The starting design was a nanobody set against a DUF427 domain-containing protein from Pseudomonadota, touching it with all three CDRs and part of the framework.

Target sequence: MNQQSTRHSASDHPIVIHRHRARVTVRVGSQIVADTCKALTVHEATLPLALYIPREDVNMALLERSIHRTHCPYKGDAHYYSTFADGTWLDNVAWTYETPLPQVAQIKGHLSFYPDRIDEIIEEPFA

Starting nanobody: QVQLVESGGGLVQAGGSLRLSCAASGRTSSIRLMAWFRQAPGKEREFVAAVMRSGTTFYADSVKGRFTISRDNAKNTVFLQMNSLKPEDTAVYYCAAVLATTSGPTPIGPYYWGQGTQVTVSS

The predicted pose of the binder on its target:
Amino acid sequence: MNQQSTRHSASDHPIVIHRHRARVTVRVGSQIVADTCKALTVHEATLPLALYIPREDVNMALLERSIHRTHCPYKGDAHYYSTFADGTWLDNVAWTYETPLPQVAQIKGHLSFYPDRIDEIIEEPFA
Amino acid sequence: QVQLVESGGGLVQAGGSLRLSCAASGRTSSIRLMAWFRQAPGKEREFVAAVMRSGTTFYADSVKGRFTISRDNAKNTVFLQMNSLKPEDTAVYYCAAVLATTSGPTPIGPYYWGQGTQVTVSS
């Protein structure tokens, strides 16, 4: 069953995307992996809120693309990234949709991080 | 499914240099990161240096500027050039590798270990 169209036609899986009103910094170990003023907030159905960070604001040299992949019928195919910090390899700490479905095209070129797999996500509301 | 063989350890005077090698065999196309750890007598194993497949390197603070890790992808070999050695660098040095994993819930990937090579730095 294809559910790519459900965002606009079905209230059982709403996805709402807007500009996040804060500077967002992501830290893993002693490294700042991301620092952006252009994050997107994604509210998806009953899922936890996710922050999507433009790839240009992520230090991609600290990340390695994983072989892990998933499929979301509402967002498309996700790819994952892993990292190394403080002597430890950390699997699948971030994900991205390289070819997101049209309904969520805005998240193209963005990464999102699992808060429980990294050390800190810091938000500084805009003044 | 990866075997790691270290070489290059030995006895050296303080201020001297050694070059460790670690050759990987088996499922080497799955290696994401290779690293060196060390364990001194009476201490826990500690991270020394690592290199990702991409070439990105990481170092423990205690060795920055003195040790250089490098990787020869064609030969699946990682090297640790150790300069300005100190008695506190005396340890068994272990090569380690992280392989690509399938999907799973745990955020920490497993290491595969070599048998270690002794480095002794005399004062």

Residues are numbered sequentially along each chain, not by an antibody scheme, and belong to the binder unless assigned to the target. Every structure and effect described here came from computational prediction, not measurement.

The interface centred on two aromatic target residues, F84 and W89. Binder L33, F47, A50 and F58 gathered around the first, and R32, L33, M52 and V98 around the second. R32 also formed a salt bridge with target E64, while CDR3 hydrogen-bonded along target G87, W89 and D91.

The first candidate combined T56→F in CDR2 with G104→T in CDR3. T56 had hydrogen-bonded to the backbone of target A61, and G104 had no lasting contact. What followed was an enhancement of predicted binding, and this became the incumbent, the design on which further changes were made. F56 lay against target Q31, A61 and L62, and S54 took over the backbone bond, although G109 lost its bond to target W89. T104 remained free, so the ring's broader packing seemed the likelier cause, but the changes were not separated.

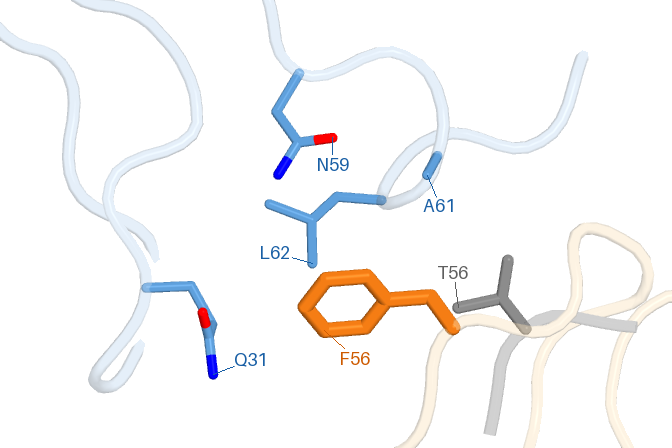
T56→F, with the old side chain in gray, the new in orange, and target Q31, N59, A61 and L62 in blue. These views use one predicted model apiece and draw its polar contacts as dashes; the description keeps to bonds found in a majority of the models.

Next came R53→S and F56→S, replacing an arginine paired with target E64 and the ring on target Q31, A61 and L62. Predicted binding worsened. S53 hydrogen-bonded to target E64 and S56 to the backbone of target A61, but these small polar contacts apparently could not replace a salt bridge and a buried aromatic surface.

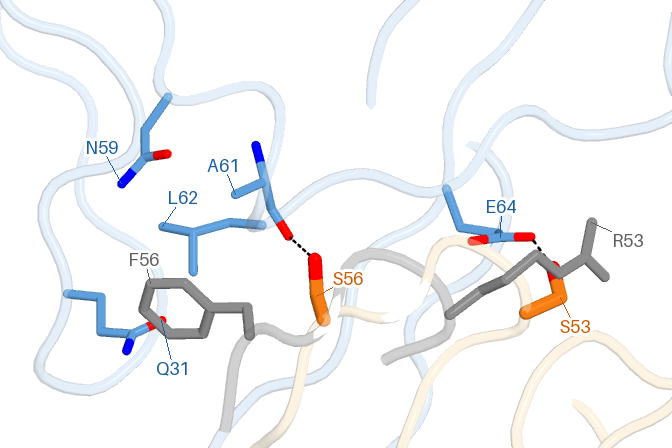
R53→S and F56→S beside target Q31, A61, L62 and E64.

In CDR3, V98→Y and I108→G altered a valine resting on target W89 and an isoleucine that only grazed target W89 and D91. With both made, binding was expected to stay about the same, and the incumbent remained. Y98 reached target F84 and the backbone of target G87, and G108 bonded backbone to backbone with target W89. Losses elsewhere, including the hydrogen bond from R32 to target S66, may have cancelled these gains.

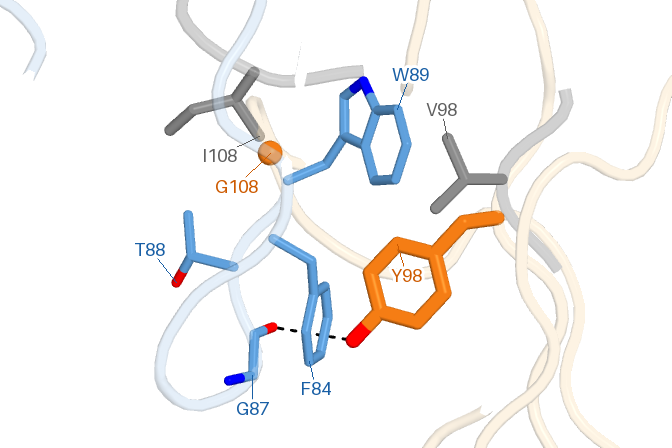
V98→Y and I108→G with target F84, G87, T88 and W89.

The binder was then changed by R32→I and S54→W. In the incumbent, R32 lay against target E64 and W89, hydrogen-bonded to target S66 and S82, and paired with target D91, while S54 held the backbone of target A61. The predicted result was a large impairment. I32 kept only the contact with target W89, and W54 bonded to target E64. Isoleucine cannot sustain the arginine's polar network, though the bulky tryptophan could equally have been responsible.

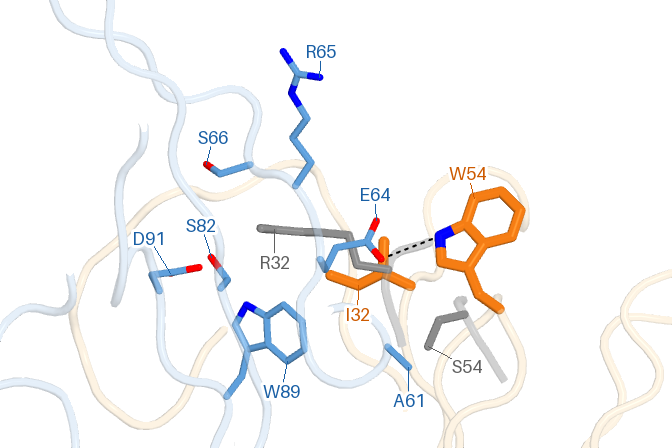
R32→I and S54→W among target A61, E64, S66, S82, W89 and D91.

Another candidate paired S54→W with P107→K, replacing the serine bonded to target A61 and a proline that now had no stable partner. Modelled binding worsened sharply. Yet W54 kept the backbone bond and lay against target A61, L63 and E64, and K107 made a backbone bond with target D91. Neighbouring M52 and R53 lost their packing on target L63 or E64, suggesting that tryptophan crowded CDR2.

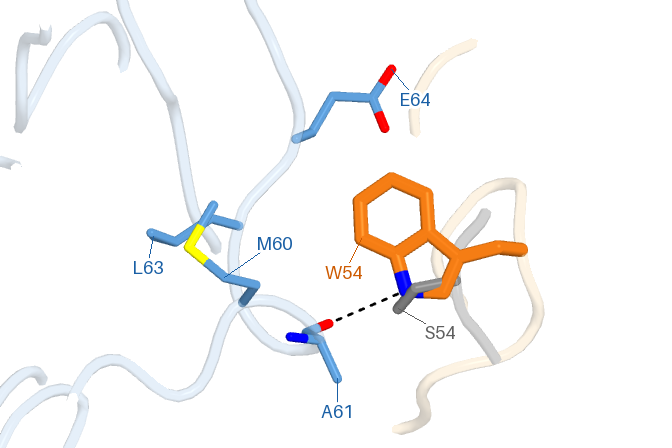
S54→W beside target M60, A61, L63 and E64.

P107→K was also tried with G109→M, at positions where neither residue held the target steadily. Binding was predicted to be compromised. K107 merely brushed target T88, W89 and L90, and M109 settled on target W89. These contacts did not explain the decline, although replacing a proline and a glycine could have altered the loop's preferred shape.

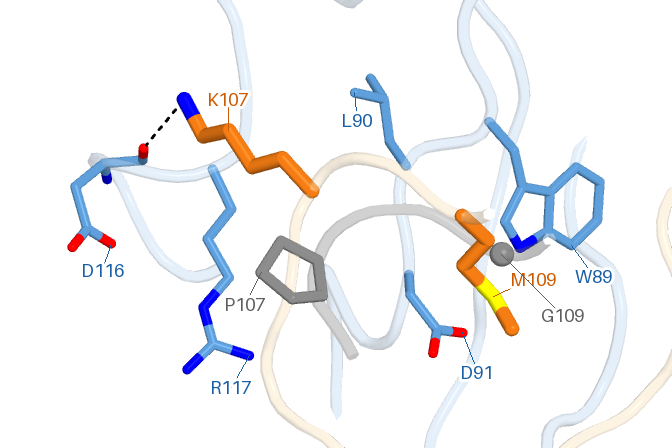
P107→K and G109→M near target W89, L90, D91 and R117.

A50→G and F56→N changed the alanine touching target F84 and the ring covering target Q31, A61 and L62. A severe impairment of computed binding followed, and the nanobody could no longer be placed reliably. There were no new contacts to interpret, but both changes removed nonpolar surface, which plausibly loosened the seating of CDR2.

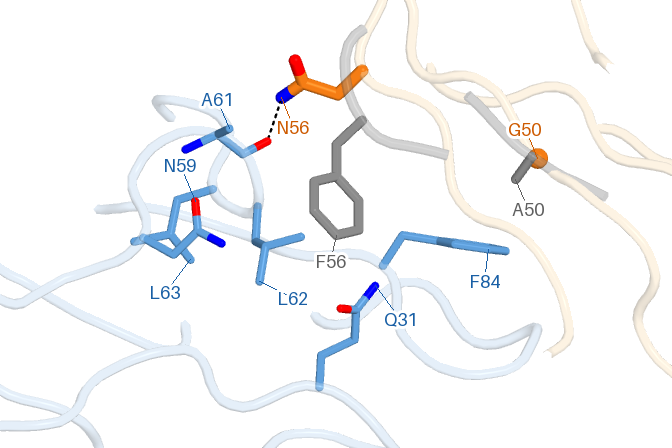
A50→G and F56→N with target Q31, A61, L62 and F84.

S103→G, on its own, replaced a serine at the fringe of target I67 and H68. Predicted binding held, and the change was not kept. The glycine backbone hydrogen-bonded to target H68 while framework F37 lost contact with target G87, perhaps an even trade.

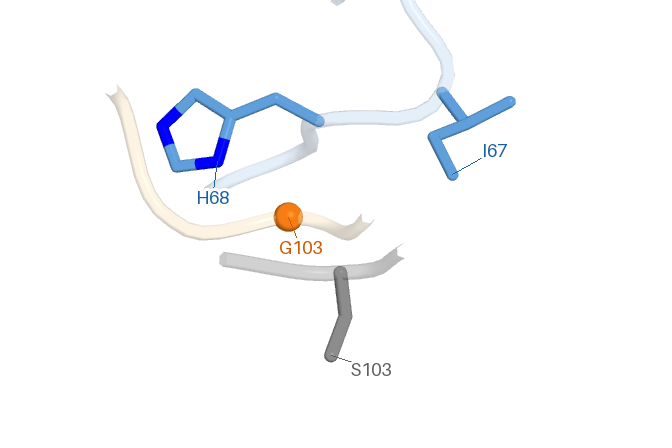
S103→G next to target I67 and H68.

The same serine was changed by S103→T alongside Y111→F, whose tyrosine had hydrogen-bonded to the backbone of target G87 and W89. With these changes binding was expected to improve, and the candidate became the incumbent. T103 made no persistent contact, whereas F111 rested against target F84. Shedding the hydroxyl may have let the ring join the aromatic patch, though a contribution from T103 could not be excluded.

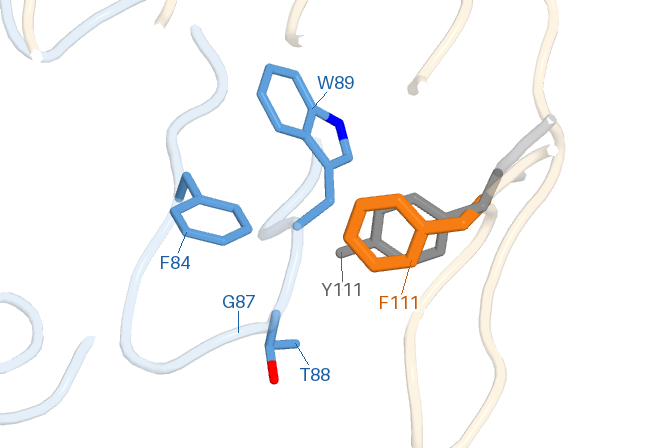
Y111→F with target F84, G87, T88 and W89.

The new incumbent was changed by R32→T and T104→I. In this model R32 simply lay against target E64 and W89, and T104 was free. No net effect on binding was predicted, and neither change was carried forward. T32 still touched target E64, and I104 found no partner. The arginine therefore looked replaceable here, which cast more suspicion on S54→W in the earlier pairing with R32→I.

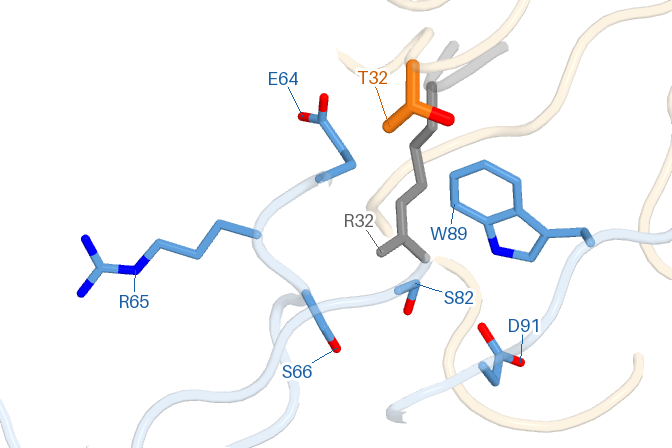
R32→T among target E64, S66, S82, W89 and D91.

F56→V and F111→N replaced the ring on target Q31, A61 and L62 and the ring on target F84. Predicted binding worsened greatly, leaving no dependable binding geometry. Valine has less reach than phenylalanine and asparagine is polar, so lost hydrophobic packing at either site was a reasonable explanation.

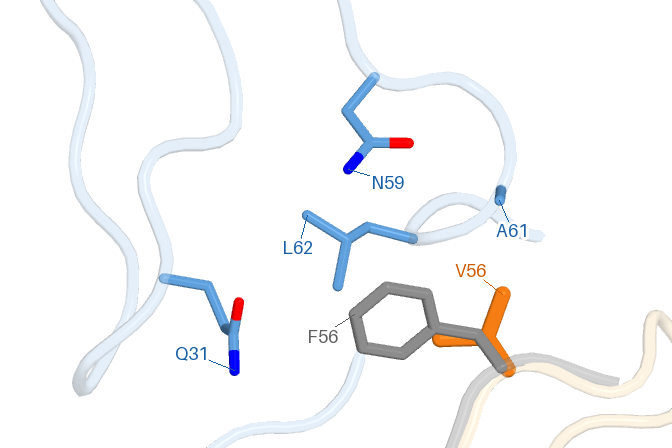
F56→V, with the variant laid onto the earlier design's pose, near target Q31, A61 and L62.

M52→R and V98→G altered two residues that touched target W89, the methionine also lying along target L63 and E64. Binding was expected to be badly compromised, and the model settled on no trustworthy arrangement. Putting a charge beside the indole, removing the valine's support, or both probably disrupted this hydrophobic centre.

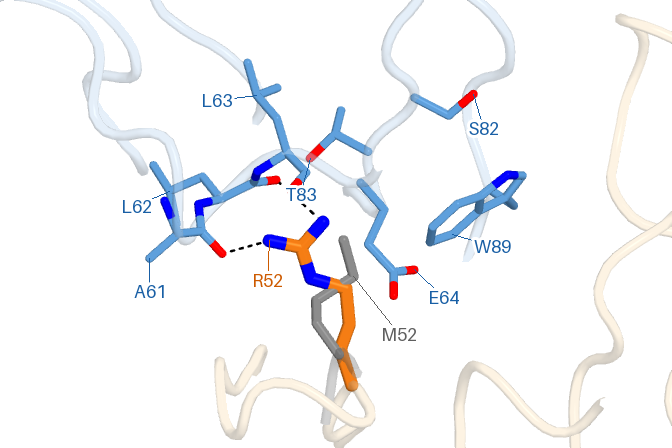
M52→R amid target L62, L63, E64 and W89.

The binder was next changed by T104→S alone, at a position without a regular target partner. Predicted binding showed no net change, so the incumbent stood. S104 only skimmed target D91, consistent with a peripheral site that tolerated several side chains.

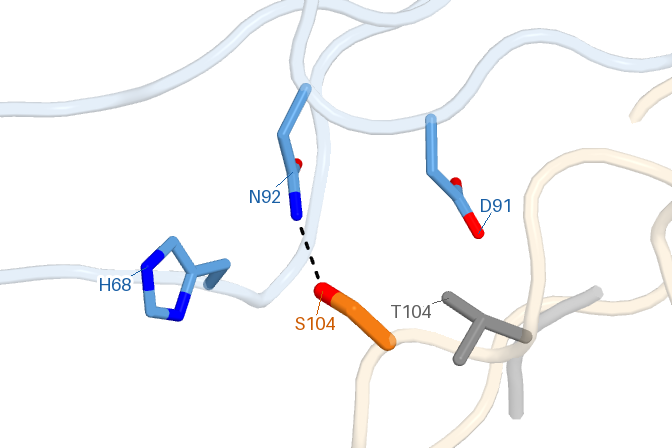
T104→S, with the old binder laid onto the new pose, near target H68, D91 and N92.

F111→M exchanged the ring on target F84 for a flexible nonpolar chain. Computed binding worsened. M111 made no sustained contact, and because this change came alone, it suggested that hydrophobicity was insufficient here without the ring's flat, rigid shape.

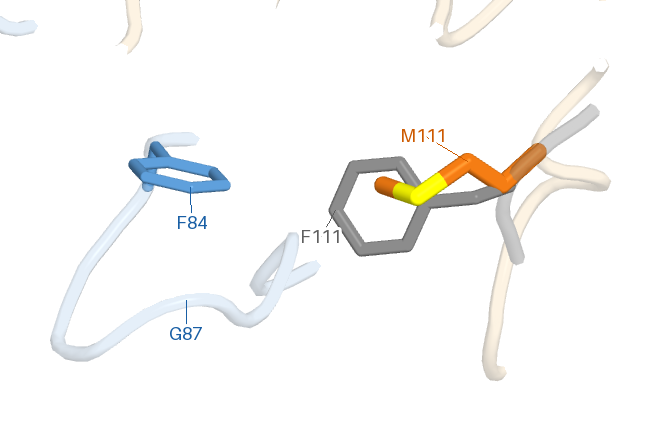
F111→M beside target F84 and G87.

F56→T and F111→Y restored the starting residues in place of the phenylalanines on target Q31, A61 and L62 and on target F84. With both restored, modelled binding was weaker. T56 and Y111 bonded to the backbone of target A61 and G87 respectively, while S54 lost its hold on target A61. Since T103 and T104 were still present, at least one phenylalanine evidently mattered, probably through its packing.

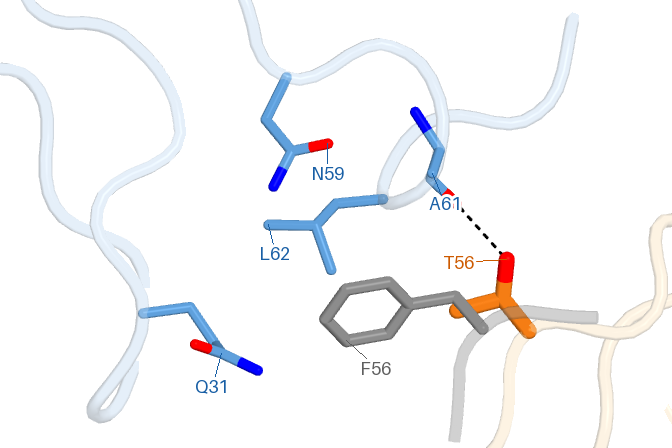
F56→T with target Q31, N59, A61 and L62.

L33→E and A100→I changed the leucine spanning target F84 and W89 and an alanine just within reach of target I67. What followed was a large predicted impairment, with no reliable placement of the binder. Burying a carboxylate between aromatic rings was the likelier problem, though the added bulk at position 100 was never tested separately.

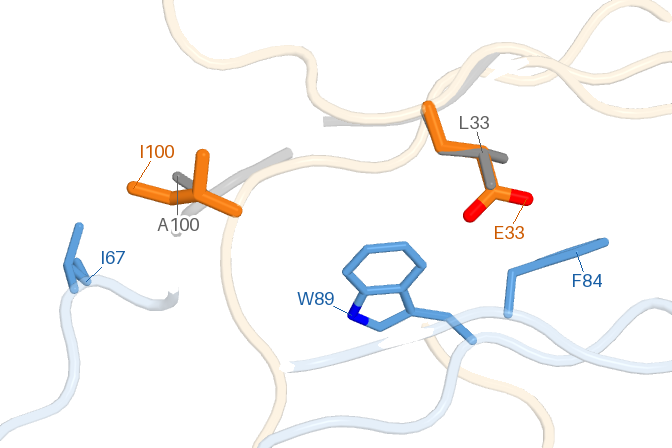
L33→E and A100→I, with the variant laid onto the earlier design's pose, near target I67, F84 and W89.

M52→L alone replaced the methionine lying along target L63, E64 and W89. Predicted binding improved, making this the incumbent. L52 sat against target L62 and W89, and R32 gained hydrogen bonds to the backbone of target E64 and R65, plus contact with target S66. The shorter, branched leucine probably fitted the nonpolar space better and may have left R32 room to settle.

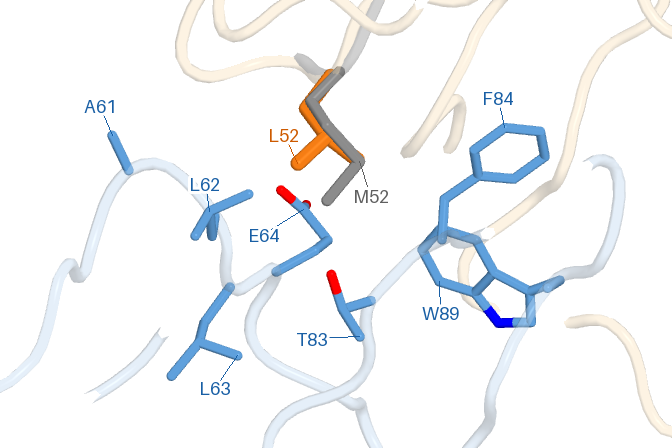
M52→L amid target L62, L63, E64 and W89.

L52→I and F56→L then altered the leucine on target L62 and W89 and the ring on target Q31, A61 and L62. Binding was expected to be heavily compromised, and no credible docking emerged. Both replacements were hydrophobic, so shape seemed to matter, whether through isoleucine's branching near the backbone or the loss of the aromatic face.

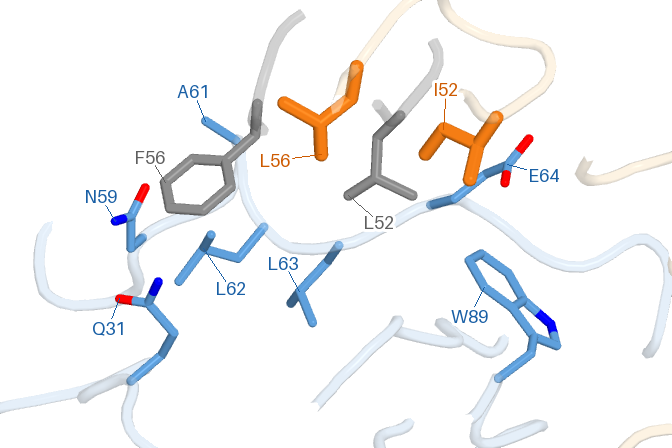
L52→I and F56→L with target Q31, A61, L62 and W89.

The best design overall was thus the incumbent carrying M52→L, T56→F, S103→T, G104→T and Y111→F. It had a confidently modelled interface and was predicted to bind far better than the start.

Final nanobody: QVQLVESGGGLVQAGGSLRLSCAASGRTSSIRLMAWFRQAPGKEREFVAAVLRSGFTFYADSVKGRFTISRDNAKNTVFLQMNSLKPEDTAVYYCAAVLATTTTPTPIGPFYWGQGTQVTVSS

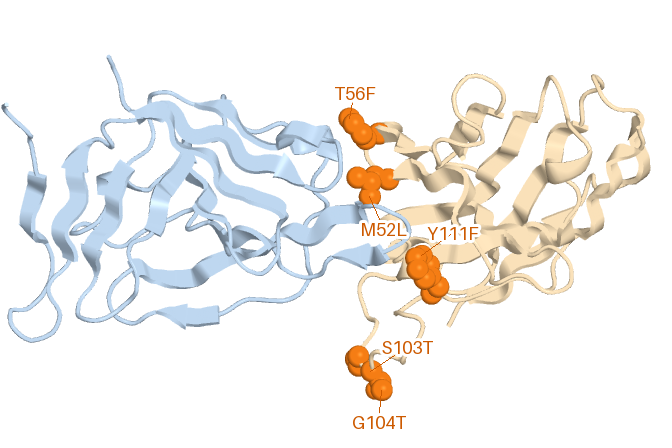
The final complex, with the target in pale blue, the binder in pale orange and side chains that differ from the start as orange spheres.

Taken together, the predictions favored a closely fitted nonpolar surface over target F84, W89 and L62, supplied by binder L33, F47, A50, L52, F58 and V98. Leucine was preferred to methionine at 52. Every candidate that gave up phenylalanine at 56, over target Q31, A61 and L62, fared worse, although each carried a second change. Phenylalanine also beat methionine at 111, even though its contact with target F84 was not among the steady ones in the final model.

At the rim, the favored designs kept a small serine at 54 bonded to target A61 and an arginine at 53 paired with target E64, while positions 32, 103 and 104 allowed some latitude. The predictions argued, mostly from paired changes, against charge at 33 or 52, glycine at 50 or 98, tryptophan at 54, and trading aromatic packing for small hydrogen-bonding side chains.